User: How can a nanobody grip a patch where tyrosine, proline and other nonpolar side chains lie among lysines and glutamates? The target is the BRCT domain of DNA ligase from Methylacidiphilum infernorum.

Target: ASSGTLSGKTFVITGTLSEPRESIAQKIISKGGRVSNSLSRKTSYLVVGSDPGSKLQEAKKLGIPLINEQELLEMLHGG

Starting nanobody: QVQLVESGGGLVQAGDSLRVSCAGSGFSFSNHAMGWFRQAPGKEREFVASINILGRTNYADSVRGRFTISRDNAESMMYLQMNSLKPEDTAVYYCAANRRAVRLYRDEDEYDYWGQGTQVTVSS

Predicted structure:
Amino acid sequence: ASSGTLSGKTFVITGTLSEPRESIAQKIISKGGRVSNSLSRKTSYLVVGSDPGSKLQEAKKLGIPLINEQELLEMLHGG
Amino acid sequence: QVQLVESGGGLVQAGDSLRVSCAGSGFSFSNHAMGWFRQAPGKEREFVASINILGRTNYADSVRGRFTISRDNAESMMYLQMNSLKPEDTAVYYCAANRRAVRLYRDEDEYDYWGQGTQVTVSS
């Protein structure tokens, strides 16, 4: 595995995705990113699935950028 | 704490070129989509151009082919190169940032952070 285009980027996943969360997490990790269970000021993106919980509002308050699953896949291909 | 500061506006003649700049601080510039809007006297603020984190761009029809949006994430800067300026381009130009990192929005209501604007005046 190479150092990835997502190096230095931390992702938090909320809501339901079309693929299992663990599968998505492994794709992020394979491109050099990190996945965390909690939001912080160091979080790069919140990945927003269907029926997101309180993390969506928290991310908005913290100013954390948002992407959906399809946008994440675009980052994985081009990023 | 979040700041967007435009610069580079001025008075030019029709047909001239001008580059305006936007400096971002206090937020993760490279992780946000960015956009330019403008407001002419007595008119509603309107979309000009946007650029996402992947470098994809969108332009208003009135500026397509004449204006170019770009970004330098290392310097936390966004630019708008305006060529073949017309008197109709006279406006205050605002930079804006959008938490939705990939989708290219034209609607100003989707943008979270705004600068104070820089005046561009194009004389005939």

Reply: It has to cover the nonpolar surface while leaving the charged groups either water or a partner. All structures and binding effects described here are computed predictions, not measurements. Numbering runs sequentially along each chain, without an antibody scheme, and each design is built on the best so far, the incumbent.

User: What happens with the binder replacements Ile53 to Tyr, Arg56 to Lys and Tyr113 to Asp?

Reply: The design scores far below the starting nanobody. In CDR2, Ile53 rests against target Tyr45 and Met75 and Arg56 pairs with target Glu74, while Tyr113 in CDR3 grazes target Gly63. The variant cannot be placed reliably, and no single replacement can be blamed.

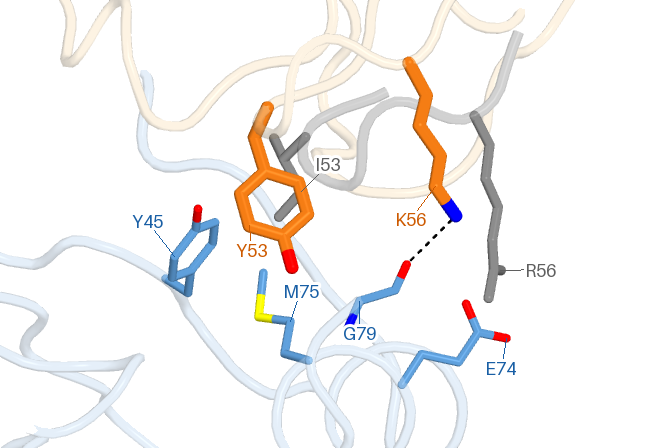
Ile53 to Tyr and Arg56 to Lys, with old side chains gray, new ones orange, and target residues including Tyr45, Glu74 and Met75 blue. These views use one predicted model apiece and draw its polar contacts as dashes; the text counts only contacts that most of the models share.

User: And Asn31 to Gly, Arg100 to His and Arg103 to His?

Reply: This also scores far below the start, with no dependable docking. It removes the CDR1 amide that hydrogen-bonds to target Lys9 and Tyr45, along with CDR3 Arg100's salt bridge and Arg103's faint contact to target Glu71. Any of these losses could matter.

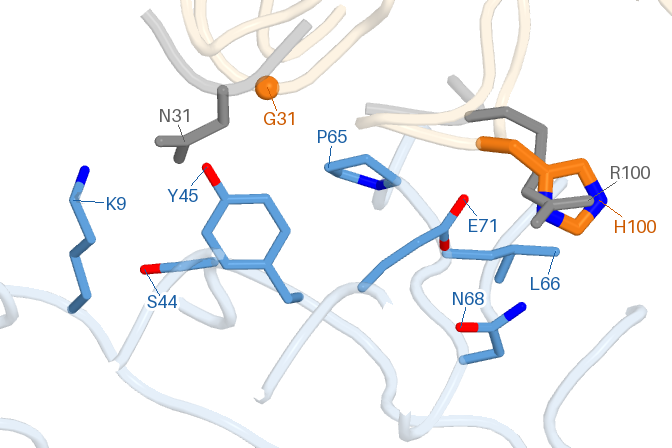
Asn31 to Gly and Arg100 to His near target Lys9, Tyr45, Pro65 and Glu71.

User: What about Arg99 to Leu alone?

Reply: It scores far below the start. In CDR3, Arg99 lies along target Lys60, Ile64 and Pro65 and hydrogen-bonds to the backbones of Lys60 and Leu66. A leucine side chain cannot donate a hydrogen bond, but the variant's placement is too uncertain to establish a cause.

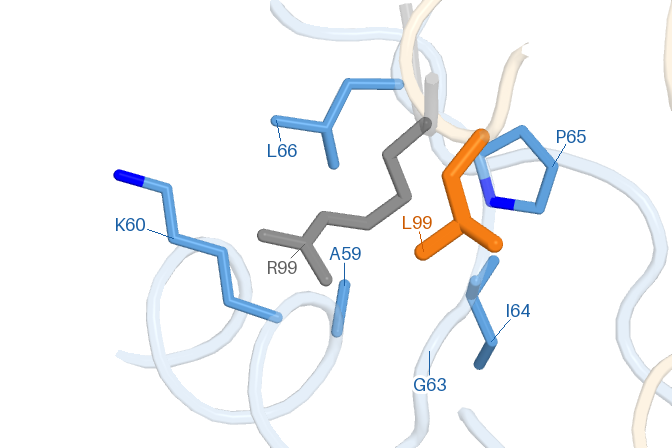
Arg99 to Leu beside target Lys60, Ile64, Pro65 and Leu66.

User: How does Ser30 to Glu fare?

Reply: It scores above the start and becomes the incumbent. Ser30 in CDR1 hydrogen-bonds to target Lys9, whereas glutamate only brushes Lys9 and Tyr45. Attraction between carboxylate and lysine, which needs no tight contact, may explain the gain.

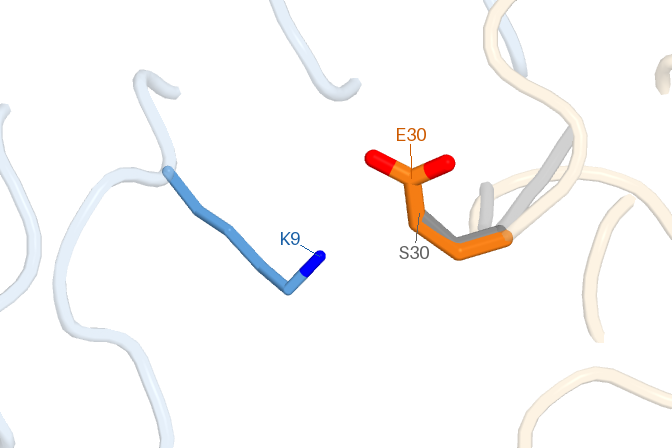
Ser30 to Glu beside target Lys9.

User: What about His32 to Phe with Arg99 to Leu?

Reply: The pair scores above the incumbent, and both are kept. Phe32 in CDR1 sits against target Pro65 as histidine does, and a nonpolar aromatic face generally suits a proline ring. Leu99 retains arginine's contacts with target Lys60, Gly63 and Ile64 and the backbone bond to Leu66, though it covers less. Since leucine fares badly in the starting nanobody, its effect seems to depend on Phe32, Glu30 or both.

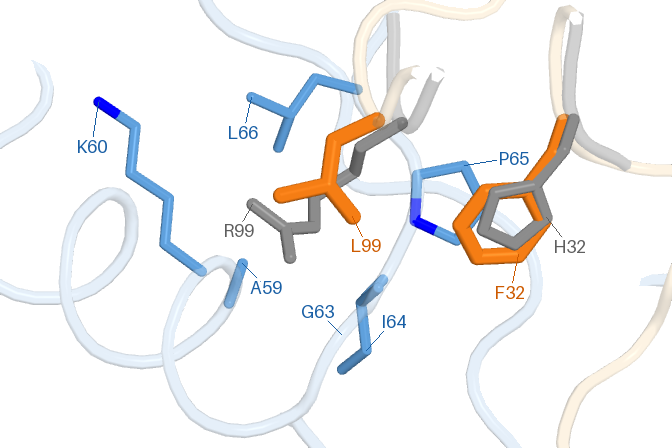
Arg99 to Leu and His32 to Phe along target Lys60, Ile64, Pro65 and Leu66.

User: And Ile53 to Met?

Reply: That scores far below the incumbent, and no trustworthy complex emerges. Methionine is also hydrophobic, so shape is the likelier issue: a longer, unbranched chain may not fit where isoleucine meets target Tyr45 and Met75.

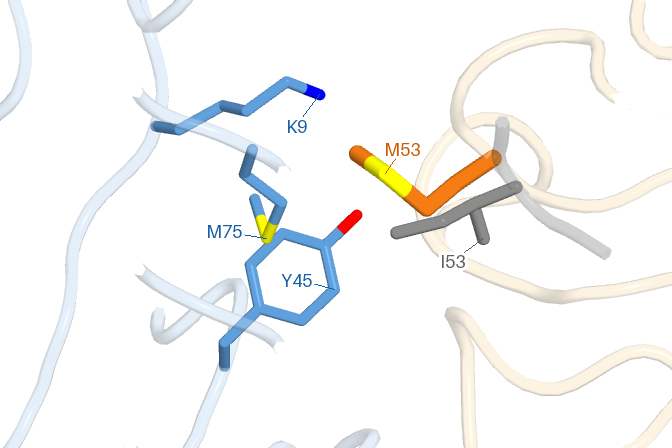
Ile53 to Met near target Lys9, Tyr45 and Met75.

User: What does Asp112 to Asn do?

Reply: The design scores above the incumbent and takes its place. This CDR3 position has no lasting contact with the target in either form. A negative charge disappears, but the contacts do not explain the gain.

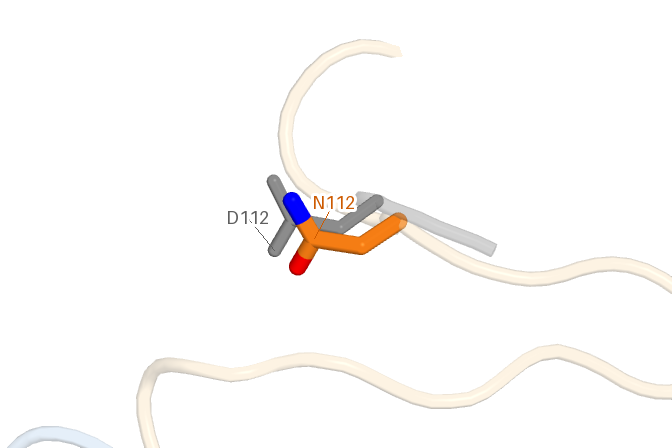
Asp112 to Asn, with no target residue close enough to draw.

User: How about Ala33 to Gly, Ile53 to Val and Arg100 to Asn?

Reply: Together they score below the incumbent. Position 33 in CDR1 stays off the target, and valine only just reaches target Tyr45 and Met75. Arg100, which now sits near the like-charged target Lys60, gives way to an asparagine skimming target Leu66. Binder Leu54 gains contact with target Glu74, while binder Leu99 loses target Ile64. Looser packing or a more flexible CDR1 could be responsible.

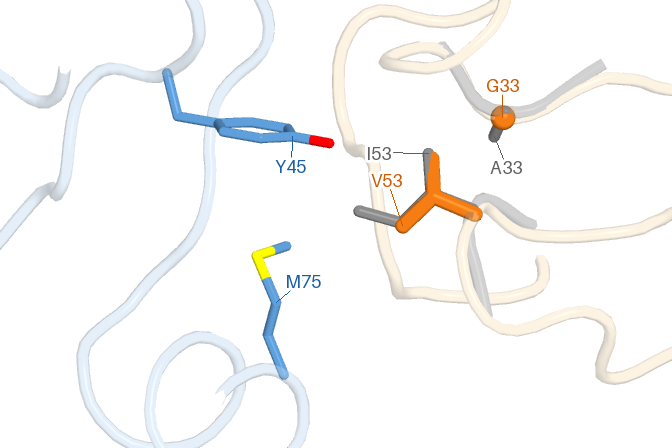
Ile53 to Val and Ala33 to Gly, with target Tyr45 and Met75.

User: And Glu30 to Gln, Leu54 to Glu and Leu99 to Lys?

Reply: This design scores far below the incumbent and has no reliable placement. Glu30 forms a salt bridge with target Lys9 in the incumbent, which glutamine cannot do. The other replacements put charges where CDR2 Leu54 covers target Met75 and Leu99 meets target Lys60. Repulsion from the target's Glu74 and Lys60 is plausible but not isolated.

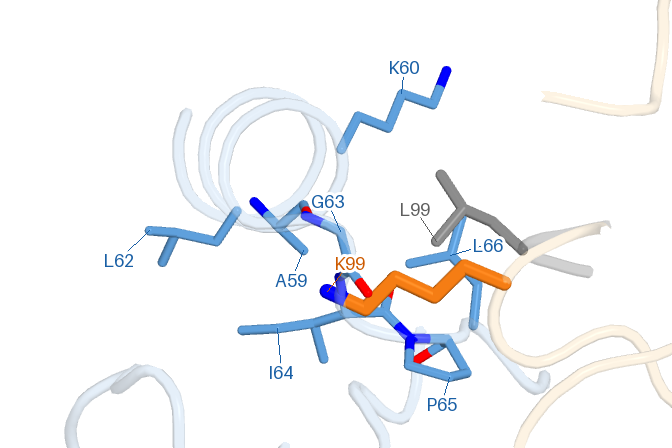
Leu99 to Lys, laid onto the earlier design's pose, near target Lys60, Ile64 and Leu66.

User: What about Phe32 to Leu, Arg103 to Gly and Tyr113 to Val?

Reply: It scores far below the incumbent, again without a credible complex. The aromatic ring on target Pro65 is gone, as are the side chains lightly touching target Glu71 and Gly63. Glycine may also loosen CDR3.

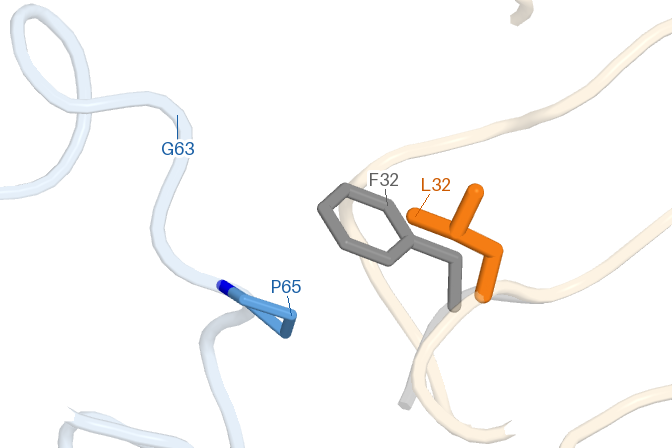
Phe32 to Leu beside target Gly63 and Pro65.

User: And Ser28 to Ala?

Reply: It scores about level with the incumbent, which stays. Neither side chain at this CDR1 position engages the target steadily, so the hydroxyl appears dispensable.

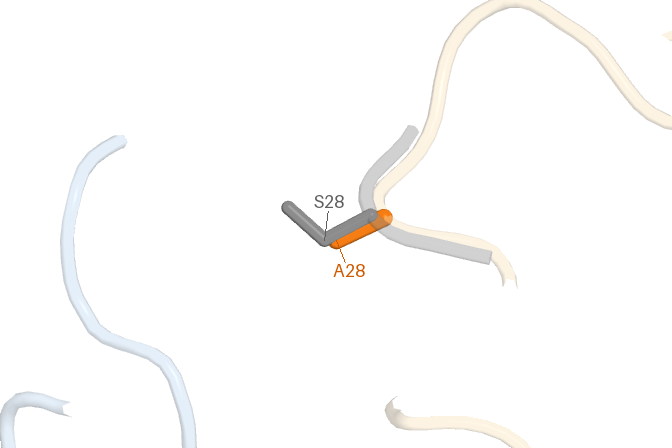
Ser28 to Ala, with no target residue within drawing range.

User: How do Arg56 to His and Arg100 to Glu fare?

Reply: They score below the incumbent. Histidine keeps only a glancing contact with target Glu74 in place of the salt bridge, although binder Leu54 now meets that residue. Glu100 grazes target Leu66 and forms no bridge to target Lys60. Losing the Arg56 pairing may outweigh any relief of repulsion.

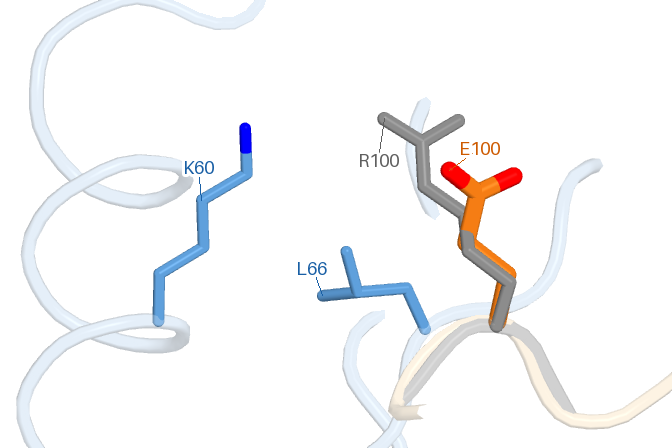
Arg100 to Glu near target Lys60 and Leu66.

User: What about Glu30 to Tyr, Arg56 to Gln and Arg103 to Asp?

Reply: The result scores far below the incumbent, and its docking is unresolved. It gives up the salt bridges to target Lys9 and Glu74 and puts an acid near target Glu71, so poorer charge matching is a reasonable inference.

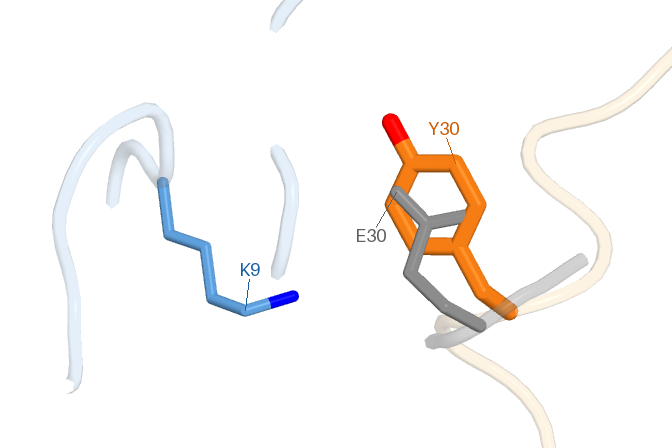
Glu30 to Tyr beside target Lys9.

User: And Glu30 to Ile with Ile53 to Phe?

Reply: This pair scores far below the incumbent too, with no convincing bound arrangement. Ile30 cannot pair with target Lys9, and Phe53 brings a bulky ring to the spot facing target Tyr45 and Met75. Crowding there would also fit the tyrosine and methionine results.

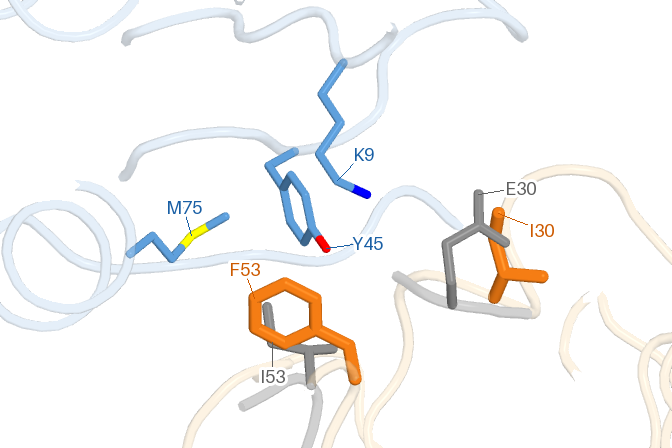
Ile53 to Phe and Glu30 to Ile near target Lys9, Tyr45 and Met75.

User: What about Ile53 to Val, Asn58 to Asp and Asp109 to Asn?

Reply: The design scores above the incumbent, and all three carry forward. Valine loses target Met75 and only brushes Tyr45, while binder Leu54 gains target Glu74. Positions 58 in CDR2 and 109 in CDR3 make no persistent contact before or after. Valine and the same Leu54 contact also occur in a lower-scoring design, so the source of the gain is unclear.

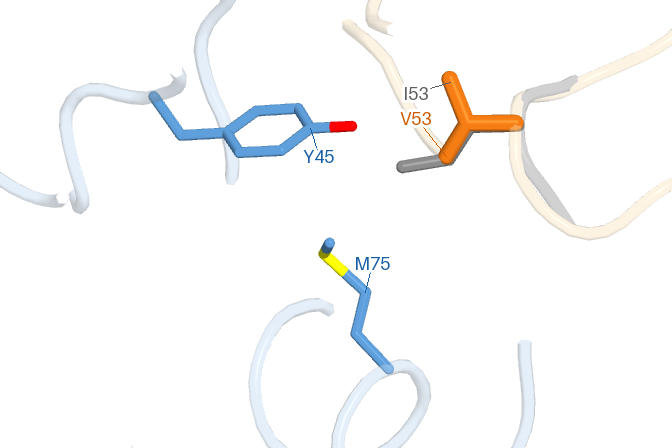
Ile53 to Val beside target Tyr45 and Met75.

User: How about Ser28 to Ala, Gly55 to Leu and Tyr105 to Pro?

Reply: That scores below the new incumbent. None of these positions touches the target steadily in either design, and binder Arg100 even leaves target Lys60 for a salt bridge with Glu71. The contacts do not account for the drop, though proline might strain the CDR3 backbone.

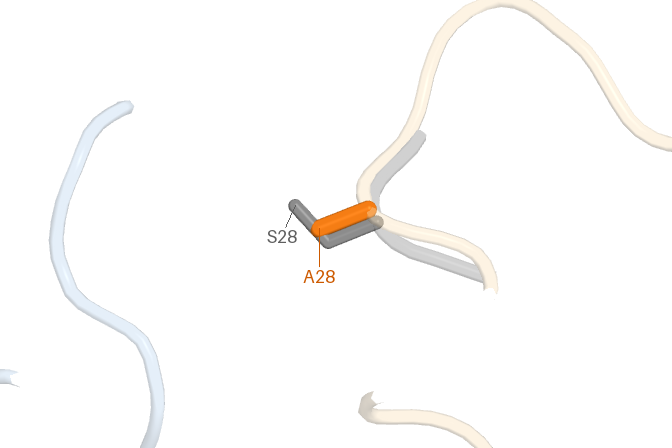
Ser28 to Ala, with no target residue near enough to show.

User: And Leu54 to Tyr, Arg103 to Asn and Tyr113 to Phe?

Reply: These score far below the incumbent. Tyr54 keeps leucine's contacts with target Met75 and Gly79 and hydrogen-bonds to the Met75 backbone, but loses Glu74. Asn103 hydrogen-bonds to target Glu71, as the Arg103 backbone does, and Phe113 loses the faint touch on target Gly63. Binder Leu99 gains packing with target Leu66, and binder Arg100 again trades Lys60 for Glu71. So large a fall is not evident from these contacts.

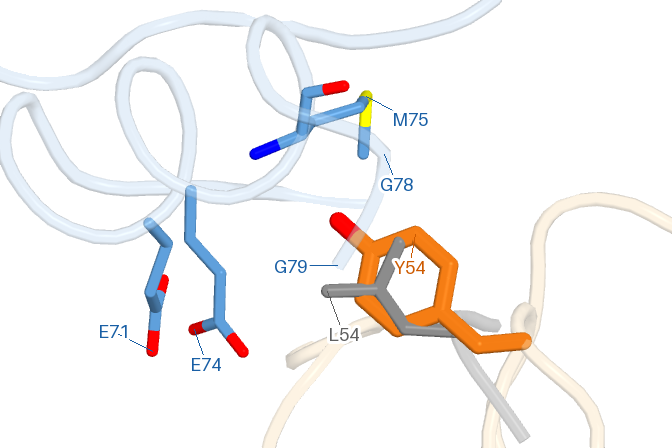
Leu54 to Tyr near target Glu74, Met75 and Gly79.

User: What does Leu99 to Arg do in this background?

Reply: The reversal scores below the incumbent. Arginine keeps the backbone bond to target Leu66, adds packing with target Pro65 and Leu66, and loses Gly63. Binder Arg100 shifts from target Lys60 toward Leu66. A neutral side chain may suit the surroundings of Lys60 here, although the starting nanobody shows the opposite preference.

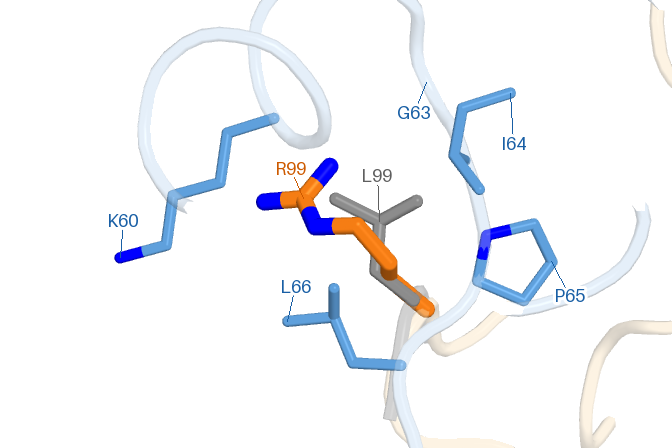
Leu99 to Arg beside target Lys60, Gly63, Pro65 and Leu66.

User: And Gly55 to Leu alone?

Reply: It scores about the same as the incumbent and is not kept. This CDR2 position stays clear of the target, and binder Arg100 moves away from target Lys60 without evident benefit. Since Ser28 to Ala is also neutral alone, suspicion for their earlier joint loss falls on Tyr105 to Pro or on the combination.

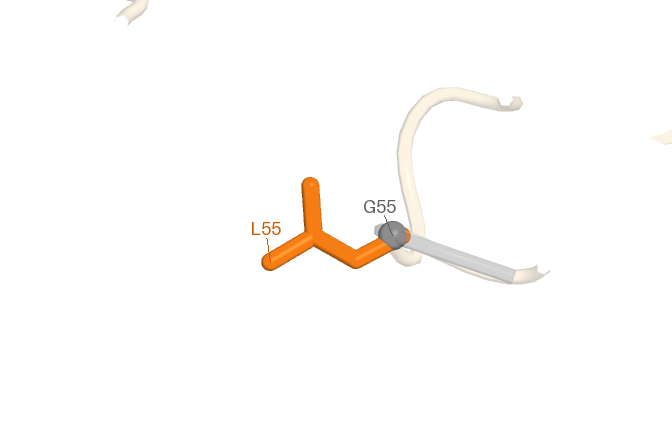
Gly55 to Leu, with no target residue close enough to appear.

User: Which design is best overall?

Reply: The incumbent carrying Glu30, Phe32, Val53, Asp58, Leu99, Asn109 and Asn112 is best. It scores far above the start, and its interface is predicted with confidence.

Final nanobody: QVQLVESGGGLVQAGDSLRVSCAGSGFSFENFAMGWFRQAPGKEREFVASINVLGRTDYADSVRGRFTISRDNAESMMYLQMNSLKPEDTAVYYCAANLRAVRLYRDENEYNYWGQGTQVTVSS

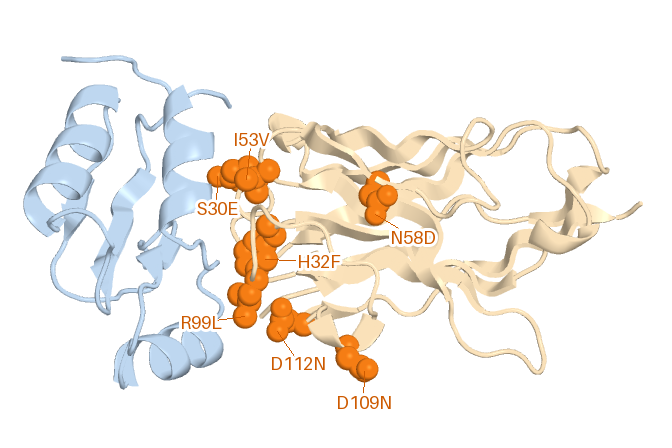
The whole final complex, with the target pale blue, the binder pale orange and side chains that differ from the start as orange spheres.

User: What does this target want from a binder?

Reply: The predictions favor a CDR3 whose backbone, at positions 99 and 101, hydrogen-bonds to target Leu66. Around it, binder Leu99 covers target Lys60, Gly63 and Ile64, small Ala101 meets target Tyr45, and aromatic Phe32 rests on target Pro65. Leu99 is favored only in designs that also carry Glu30 and Phe32. In CDR2, the preference is for a compact, branched residue at 53 and leucine at 54, over target Met75.

Among polar groups, the favored designs keep binder Asn31 bonded to target Lys9 and Tyr45, Arg56 paired with target Glu74, and Val102 and the Arg103 backbone against target Glu71. An acid at binder position 30 helps, although its salt bridge does not appear in every model.

The predictions argue against longer or bulkier residues at binder position 53. Less certainly, because the replacements come in groups, they disfavor charge or an aromatic ring at 54, proline at 105, and removing Asn31 or the arginines at 56, 100 and 103. An added salt bridge or hydrogen bond does not guarantee better predicted binding, and a residue off the interface, such as Asn112, can still improve it.